The antibody covered a largely helical face of an actinomycete HTH gntR-type domain-containing protein, together with neighbouring loops and the amino terminus. This surface mixed nonpolar side chains with acidic and basic ones. All structures and binding outcomes here were computed rather than measured, and may be mistaken.

Target sequence: MVERTGRAGYLQIADDLRERIRTGEMAPGSPLPSTARLAETYEVSLGVVKMAVGILRTEGLVVGQQGKGVFVREGAAPEPSGTSEDPLTEIRAALREQSRRIERLEATVAELGGRSASAKK

Starting antibody Fv: VH: EVQLVQSGAEVKKPGESLKISCKGSGYFYLVYRIGWVRQMPGKGLEWMGDIDFKKSTTTYSEKFKVQVTISADKSISTAYLQWSSLKASDTAMYYCARLNDLPMDDNVTRFPYWGQGTLVTVSS VL: DIVMTQTPLSLSVTPGQPASISCRSSQSLLNSDGNNNLHWYLQKPGQSPQLLIYKGSNRFSGVPDRFSGSGSGTDFTLKISRVEAEDVGVYYCSQLLKGLATFGQGTKVEIK

The predicted pose of the binder on its target:
Amino acid sequence: MVERTGRAGYLQIADDLRERIRTGEMAPGSPLPSTARLAETYEVSLGVVKMAVGILRTEGLVVGQQGKGVFVREGAAPEPSGTSEDPLTEIRAALREQSRRIERLEATVAELGGRSASAKK
Amino acid sequence: EVQLVQSGAEVKKPGESLKISCKGSGYFYLVYRIGWVRQMPGKGLEWMGDIDFKKSTTTYSEKFKVQVTISADKSISTAYLQWSSLKASDTAMYYCARLNDLPMDDNVTRFPYWGQGTLVTVSS
Amino acid sequence: DIVMTQTPLSLSVTPGQPASISCRSSQSLLNSDGNNNLHWYLQKPGQSPQLLIYKGSNRFSGVPDRFSGSGSGTDFTLKISRVEAEDVGVYYCSQLLKGLATFGQGTKVEIK
């Protein structure tokens, strides 16, 4: 089950969709599933899905096309992995990955801090 | 980041029961399936079946349908493979693997992520 | 039951030379969306399998471009343009049609 906080929920969904784009499950130029279908899949509200897709749009991984929906951007190539012949490019990619991981951890920590005041018991 | 960590190697005798585990982390396990793959010594890969965490439904290969039970514990993102009575012929390496098969993408399933394997040895 | 047949079952290659592995399915793996439900995996000695090629011809993340997949329907080919020492292992083709998976027998690739 997706953890049931709106901010952590949409970040977790954005992370999952980003991975699917990186791994080619959602190929460049292909459409994303509808907001309704994503909401059903992740068992979240339409609003949470829209926030998650908004993150991907801000990151330049997806684009909207009026009347046609949301598509994976044609240039949404993943960061270089496997072979690298340019050390600076490899280092820059690693720094971006570490920054993303730090951002995700900070969001998780904020979520946990926000949850601790809630009545779990 | 995506990890599948399996339980350790097992040495068992024929007739004993066994339950091995596969714990996933670094992903939304509820929107994925975990499959089990057998590899007998010196042999190839055989798909045994898989489980959908969201629907708690299992699919089995006919060959393995009555030989094993596949189950899951959603609260700890863990899938299980279980025998009620082991045979010497169950000696093999057992892998779990995550199926990248979104319900909204109704076509092509593949195994991009695999556990490290659990060696099960059944001998008297 | 979809039967996956690989040839050859064993292949010895001089380093730097090409290698070609064939996979034939007993029925068409072409989906209605035009994609082929065929994937290639490599199991290096002592390791878990790893995905190389999905949907017939797409390289998975991190796979070198010396690996390429081709074919459609029932006949598929994996090519390694220049075999390196790290490419040794057993190569499997597989399909998952309607939730039922099958693997080919495997092709063991060794360095001469």

Numbering runs sequentially along each chain. Antibody residues are marked heavy or light; all others belong to the target.

## Heavy position 28

Heavy Phe28Ile was predicted to stabilize the complex and became the template, the design on which further variants were built. In CDR-H1, phenylalanine had lain against target Val2, Gln12, Ile13 and Tyr42. Isoleucine kept the last three and exchanged Val2 for Asp16, suggesting that a compact, branched side chain suited this helical surface.

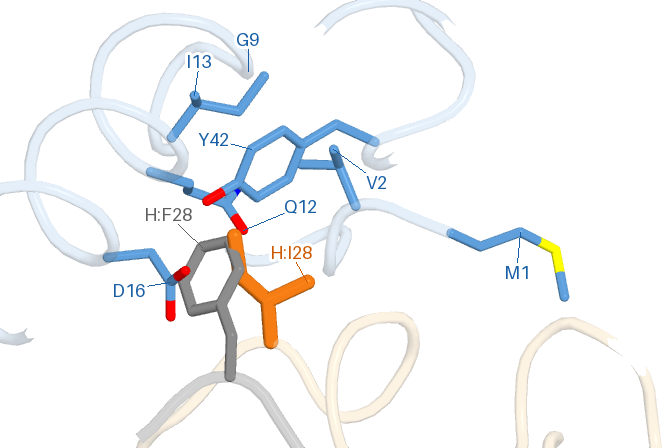
Heavy Phe28Ile, with the old side chain gray, the new one orange, and target residues including Gln12, Ile13 and Tyr42 blue. In every panel, a dashed line is a polar contact in that particular model; the text goes by what most predictions agree on, which may be fewer bonds.

## Heavy position 32

With heavy Tyr32Phe, predicted binding was much weaker. This CDR-H1 tyrosine had rested against target Asp16 and Arg20 and hydrogen-bonded to both. The variant could not be placed reliably, but since it lacked only the hydroxyl, those bonds probably anchored the loop.

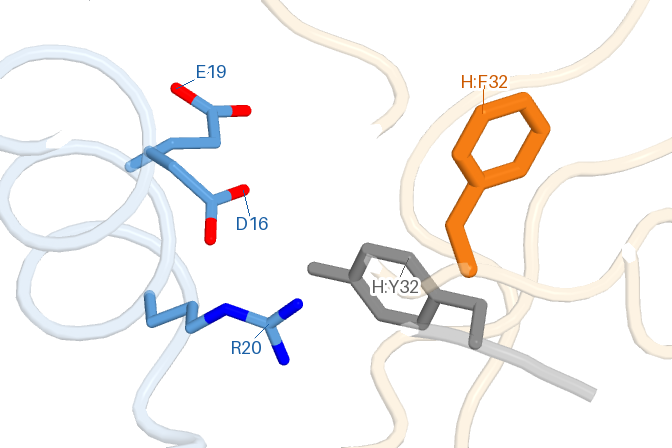
Heavy Tyr32Phe beside target Asp16, Glu19 and Arg20.

## Heavy positions 32 and 101

Combining heavy Tyr32Phe with heavy Asp101Met also ranked far lower. The aspartate, in CDR-H3, had made backbone hydrogen bonds with target Arg20 and Glu25. No dependable binding geometry emerged, so methionine evidently did not compensate for the missing hydroxyl.

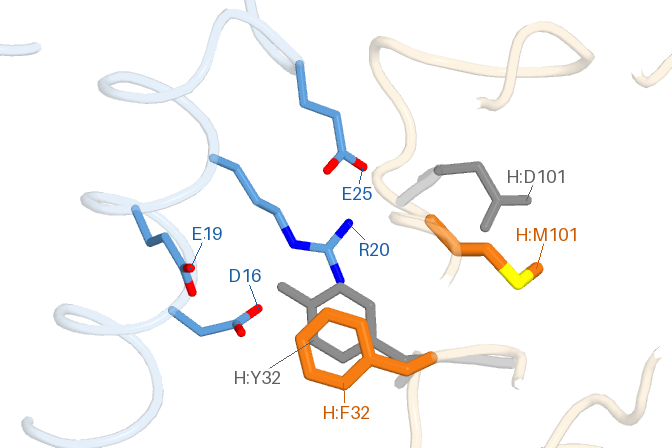
Heavy Tyr32Phe and Asp101Met, overlaid on the earlier pose, near target Asp16, Arg20 and Glu25.

## Heavy position 30

Heavy Leu30Asn left predicted binding about the same and was not kept. In CDR-H1, leucine's contact with target Glu43 gave way to contact with Met1 and a hydrogen bond to its backbone. Heavy Tyr113 and light Ser61 also gained hydrogen bonds to target Arg22, without net benefit.

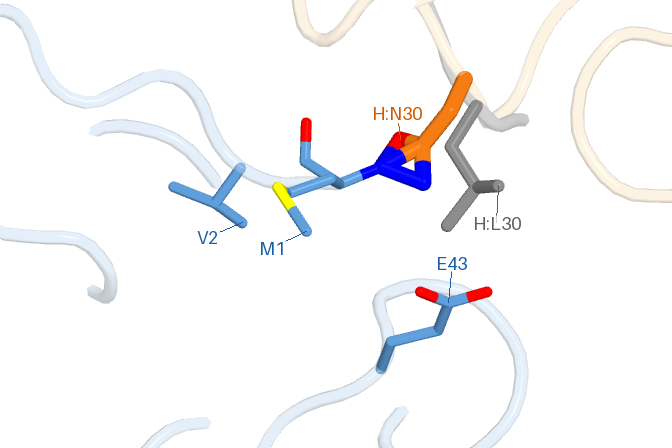
Heavy Leu30Asn in the variant's pose, near target Met1, Val2 and Glu43.

## Heavy positions 103 and 112

The CDR-H3 mutations heavy Pro103Asp and Pro112Gln ranked roughly level with the template, which stayed unchanged. Aspartate replaced a contact on target Thr41 with a salt bridge to Arg37, and glutamine reached Thr23. Losing the backbone hydrogen bond between heavy Val31 and target Arg20 may have offset these gains.

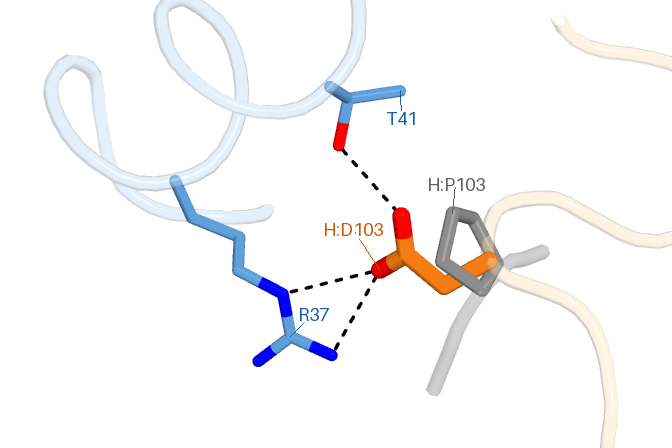
Heavy Pro103Asp in the variant's pose, with target Arg37 and Thr41.

## Heavy position 102

Heavy Leu102Gly made little difference to the ranking and was set aside. This CDR-H3 leucine had touched target Arg20, Glu25, Met26 and Pro33, whereas glycine held no lasting contact. Heavy Val31 and light Tyr54 also lost interactions, leaving the tolerance unexplained.

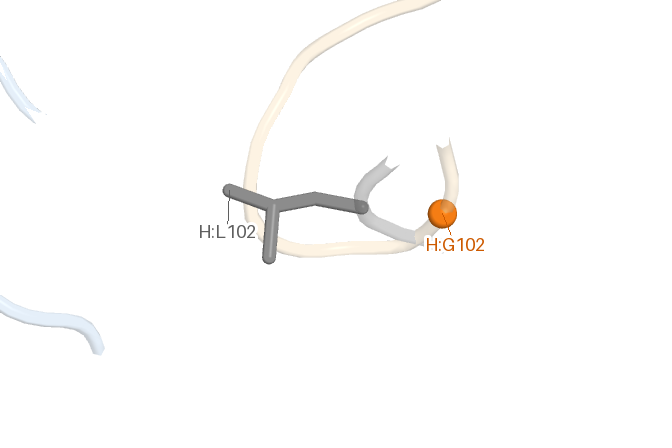
Heavy Leu102Gly in the variant's pose, with no target residue near enough to draw.

## Heavy positions 30 and 103

Together, heavy Leu30Ser and Pro103Asp were predicted to destabilize the complex. Serine bonded to the backbone of target Met1, but aspartate now only grazed Arg37. Heavy Val31 lost its bond to target Arg20, and heavy Arg98 its salt bridge to Glu19, plausible costs that neither mutation could be assigned alone.

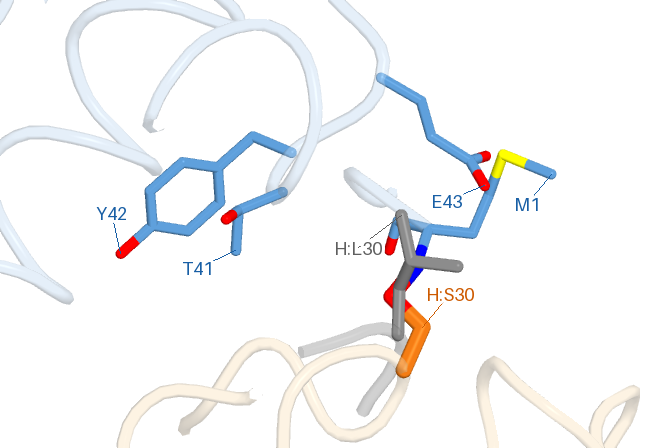
Heavy Leu30Ser near target Met1, Tyr42 and Glu43.

## Heavy position 31 and light position 54

Heavy Val31Glu with light Tyr54His ranked far lower. The CDR-H1 valine had nestled against target Thr41 and Tyr42, while the framework tyrosine had bonded to the backbone of Thr23. A charge may have been unwelcome in valine's place, but the variant's orientation was uncertain and either mutation could have been responsible.

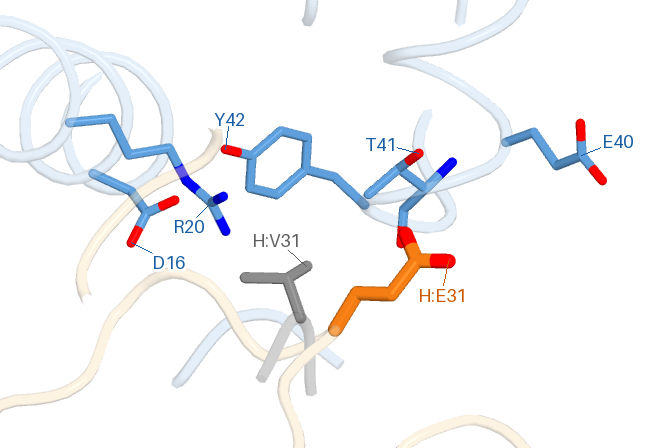
Heavy Val31Glu, overlaid on the earlier pose, near target Arg20, Thr41 and Tyr42.

## Heavy positions 104 and 110

Predicted binding was stronger with heavy Met104Trp and Arg110Trp, and both CDR-H3 mutations entered the template. Methionine had touched target Pro33 and Arg37; in a shifted pose, its replacement also reached Leu17, Met26, Leu38 and Thr41. The broad indole plausibly covered this mostly nonpolar patch better, although heavy Trp110, which kept arginine's contact with target Glu25, may have contributed.

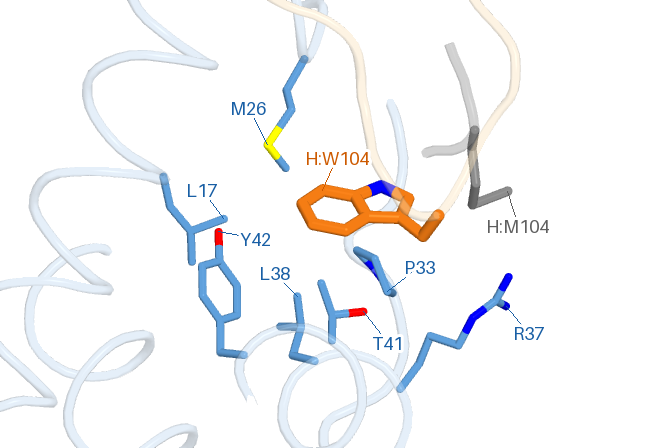
Heavy Met104Trp in the variant's pose, among target Leu17, Met26, Pro33 and Leu38.

## Heavy positions 31 and 102

Heavy Val31Arg and Leu102His were predicted to destabilize the complex greatly. Valine had contacted target Thr41 and Tyr42, and leucine Glu25 and Met26; the variant yielded no trustworthy arrangement. Both charges had now fared badly at heavy position 31, hinting at a preference for a small nonpolar residue, though neither was tested alone.

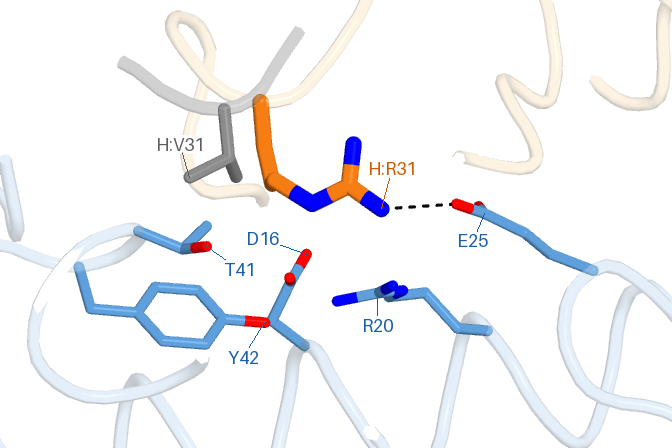
Heavy Val31Arg near target Arg20, Thr41 and Tyr42.

## Heavy positions 30 and 101

The variant carrying heavy Leu30Ile and Asp101Ile ranked higher and became the template. Heavy Ile30 retained contacts with target Met1, Tyr42 and Glu43, while heavy Ile101 kept the backbone bond to Arg20 but not Glu25. As the antibody shifted, heavy framework Lys74 gained a salt bridge to target Glu43, and heavy Tyr113 lost its bond to Glu19. Removing a negative charge near Glu25 may have helped, but the mutations were not separated.

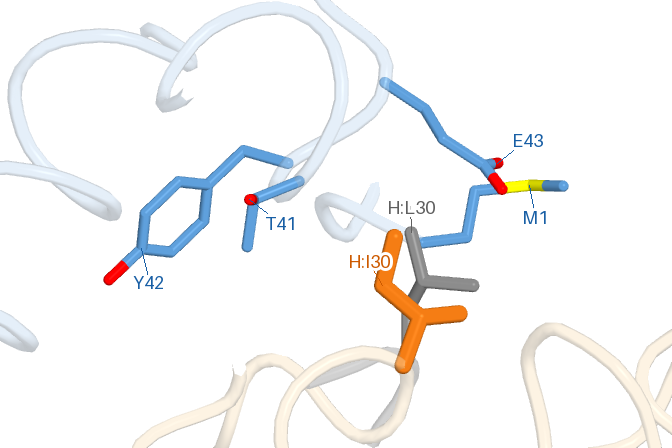
Heavy Leu30Ile in the variant's pose, beside target Met1, Tyr42 and Glu43.

## Heavy positions 103 and 104

Heavy Pro103Ser with Trp104Phe made predicted binding far weaker. Serine added a backbone hydrogen bond with target Arg37, and phenylalanine still met Met26, Pro33 and Leu38. However, the pose moved: heavy Ile101 lost its bond to target Arg20, and heavy Leu102 left Glu25 and Met26. Greater flexibility, a smaller ring, or both may have unsettled CDR-H3.

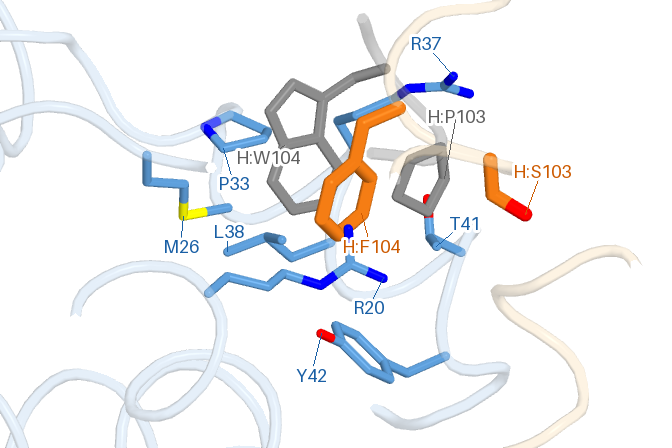
Heavy Pro103Ser and Trp104Phe with target Met26, Pro33, Arg37 and Leu38.

## Heavy position 100

Heavy Asn100Gly ranked far below the template. Both residues merely brushed target Glu25, so direct contact did not explain the drop. Glycine may have loosened CDR-H3, since the antibody moved and the salt bridge from heavy Lys74 to target Glu43 disappeared.

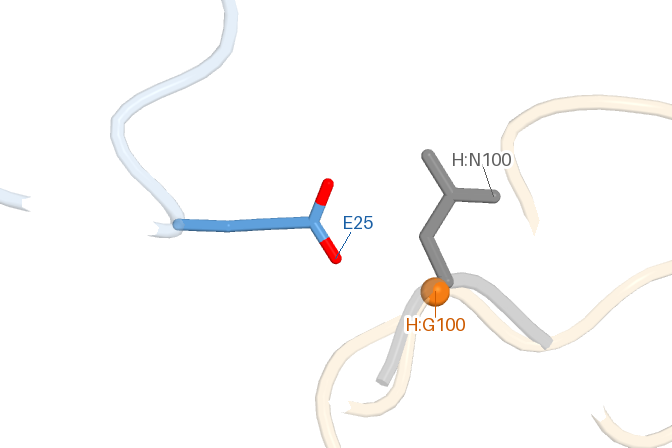
Heavy Asn100Gly near target Glu25.

## Heavy position 30 and light position 30

Predicted binding weakened with heavy Ile30Trp and light Leu30Arg. Tryptophan kept target Glu43 but traded Met1 and Tyr42 for Ala8, and heavy Gly26 lost its backbone bond to Glu3. Its bulk may have displaced the antibody. The CDR-L1 site had no persistent target contact before or after, though an indirect effect remained possible.

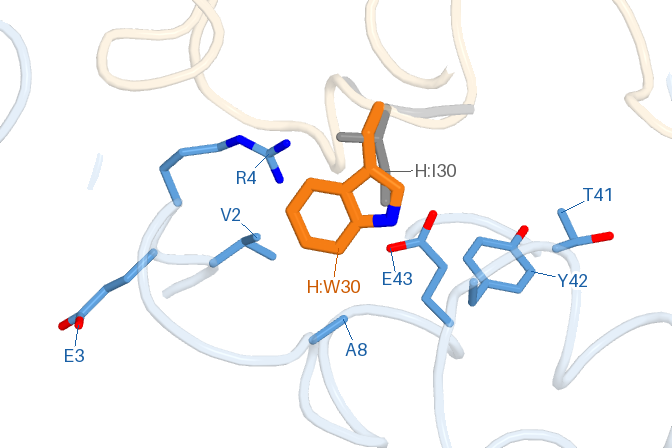
Heavy Ile30Trp in the variant's pose, near target Glu3, Ala8 and Glu43.

## Heavy position 104 and light position 98

Heavy Trp104Met, paired with light Lys98Asn, ranked lower. Methionine touched only target Pro31 and Pro33, giving up Met26, Leu38 and Thr41, while the CDR-L3 site stayed off the interface. The altered pose broke some polar links and made others, including a salt bridge from heavy Asp106 to target Arg37. These apparently did not replace the indole's coverage.

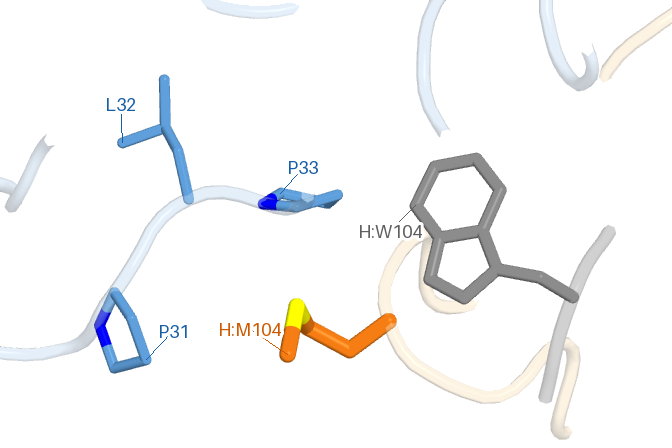
Heavy Trp104Met in the variant's pose, beside target Pro31, Leu32 and Pro33.

## Heavy position 30 and light position 98

Heavy Ile30Ser and light Lys98Asp were predicted to destabilize the complex severely. In a shifted pose, serine bonded to the backbone of target Met1 but left Tyr42 and Glu43; the light-chain site again made no stable contact. Asparagine had been tolerated earlier with the same contacts as serine, so lost packing was at most a partial explanation.

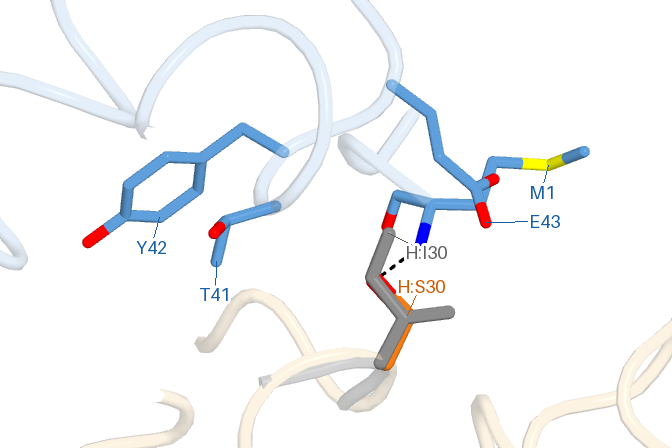
Heavy Ile30Ser with target Met1, Tyr42 and Glu43.

## What the predictions favored

The best design carried heavy Phe28Ile, Leu30Ile, Asp101Ile, Met104Trp and Arg110Trp. It ranked far higher than the starting antibody, and its interface was predicted with moderate confidence.

Final sequence: VH: EVQLVQSGAEVKKPGESLKISCKGSGYIYIVYRIGWVRQMPGKGLEWMGDIDFKKSTTTYSEKFKVQVTISADKSISTAYLQWSSLKASDTAMYYCARLNILPWDDNVTWFPYWGQGTLVTVSS VL: DIVMTQTPLSLSVTPGQPASISCRSSQSLLNSDGNNNLHWYLQKPGQSPQLLIYKGSNRFSGVPDRFSGSGSGTDFTLKISRVEAEDVGVYYCSQLLKGLATFGQGTKVEIK

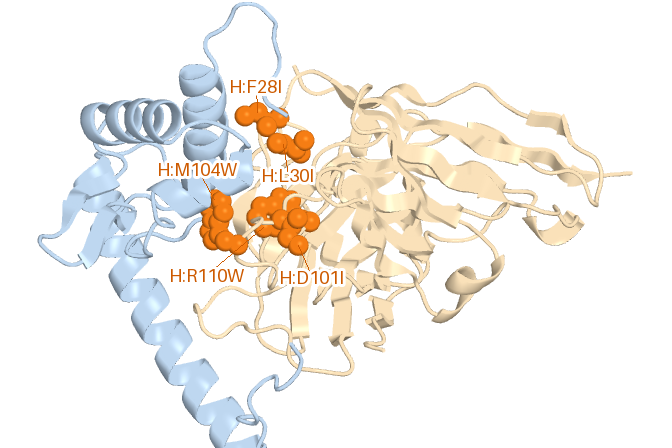
The final complex, with the target pale blue, the antibody pale orange and the mutated side chains as orange spheres.

The predictions favored an interface carried by CDR-H1 and CDR-H3. The clearest requirement was heavy Tyr32, with its hydroxyl available to target Asp16 and Arg20. Compact, branched nonpolar residues at heavy positions 28, 30 and 31 suited the surface around target Tyr42, although asparagine was tolerated at 30. Heavy position 104 appeared to need a large aromatic ring over target Met26, Pro33 and Leu38, while heavy Ile101 and Trp110 were supported only as members of pairs.

The predictions argued against removing the hydroxyl of heavy Tyr32 or placing glycine at heavy position 100. Less directly, paired mutations discouraged charge at heavy 31, serine or tryptophan at heavy 30, and smaller residues at heavy 104. Additional hydrogen bonds and salt bridges did not in themselves ensure stronger predicted binding.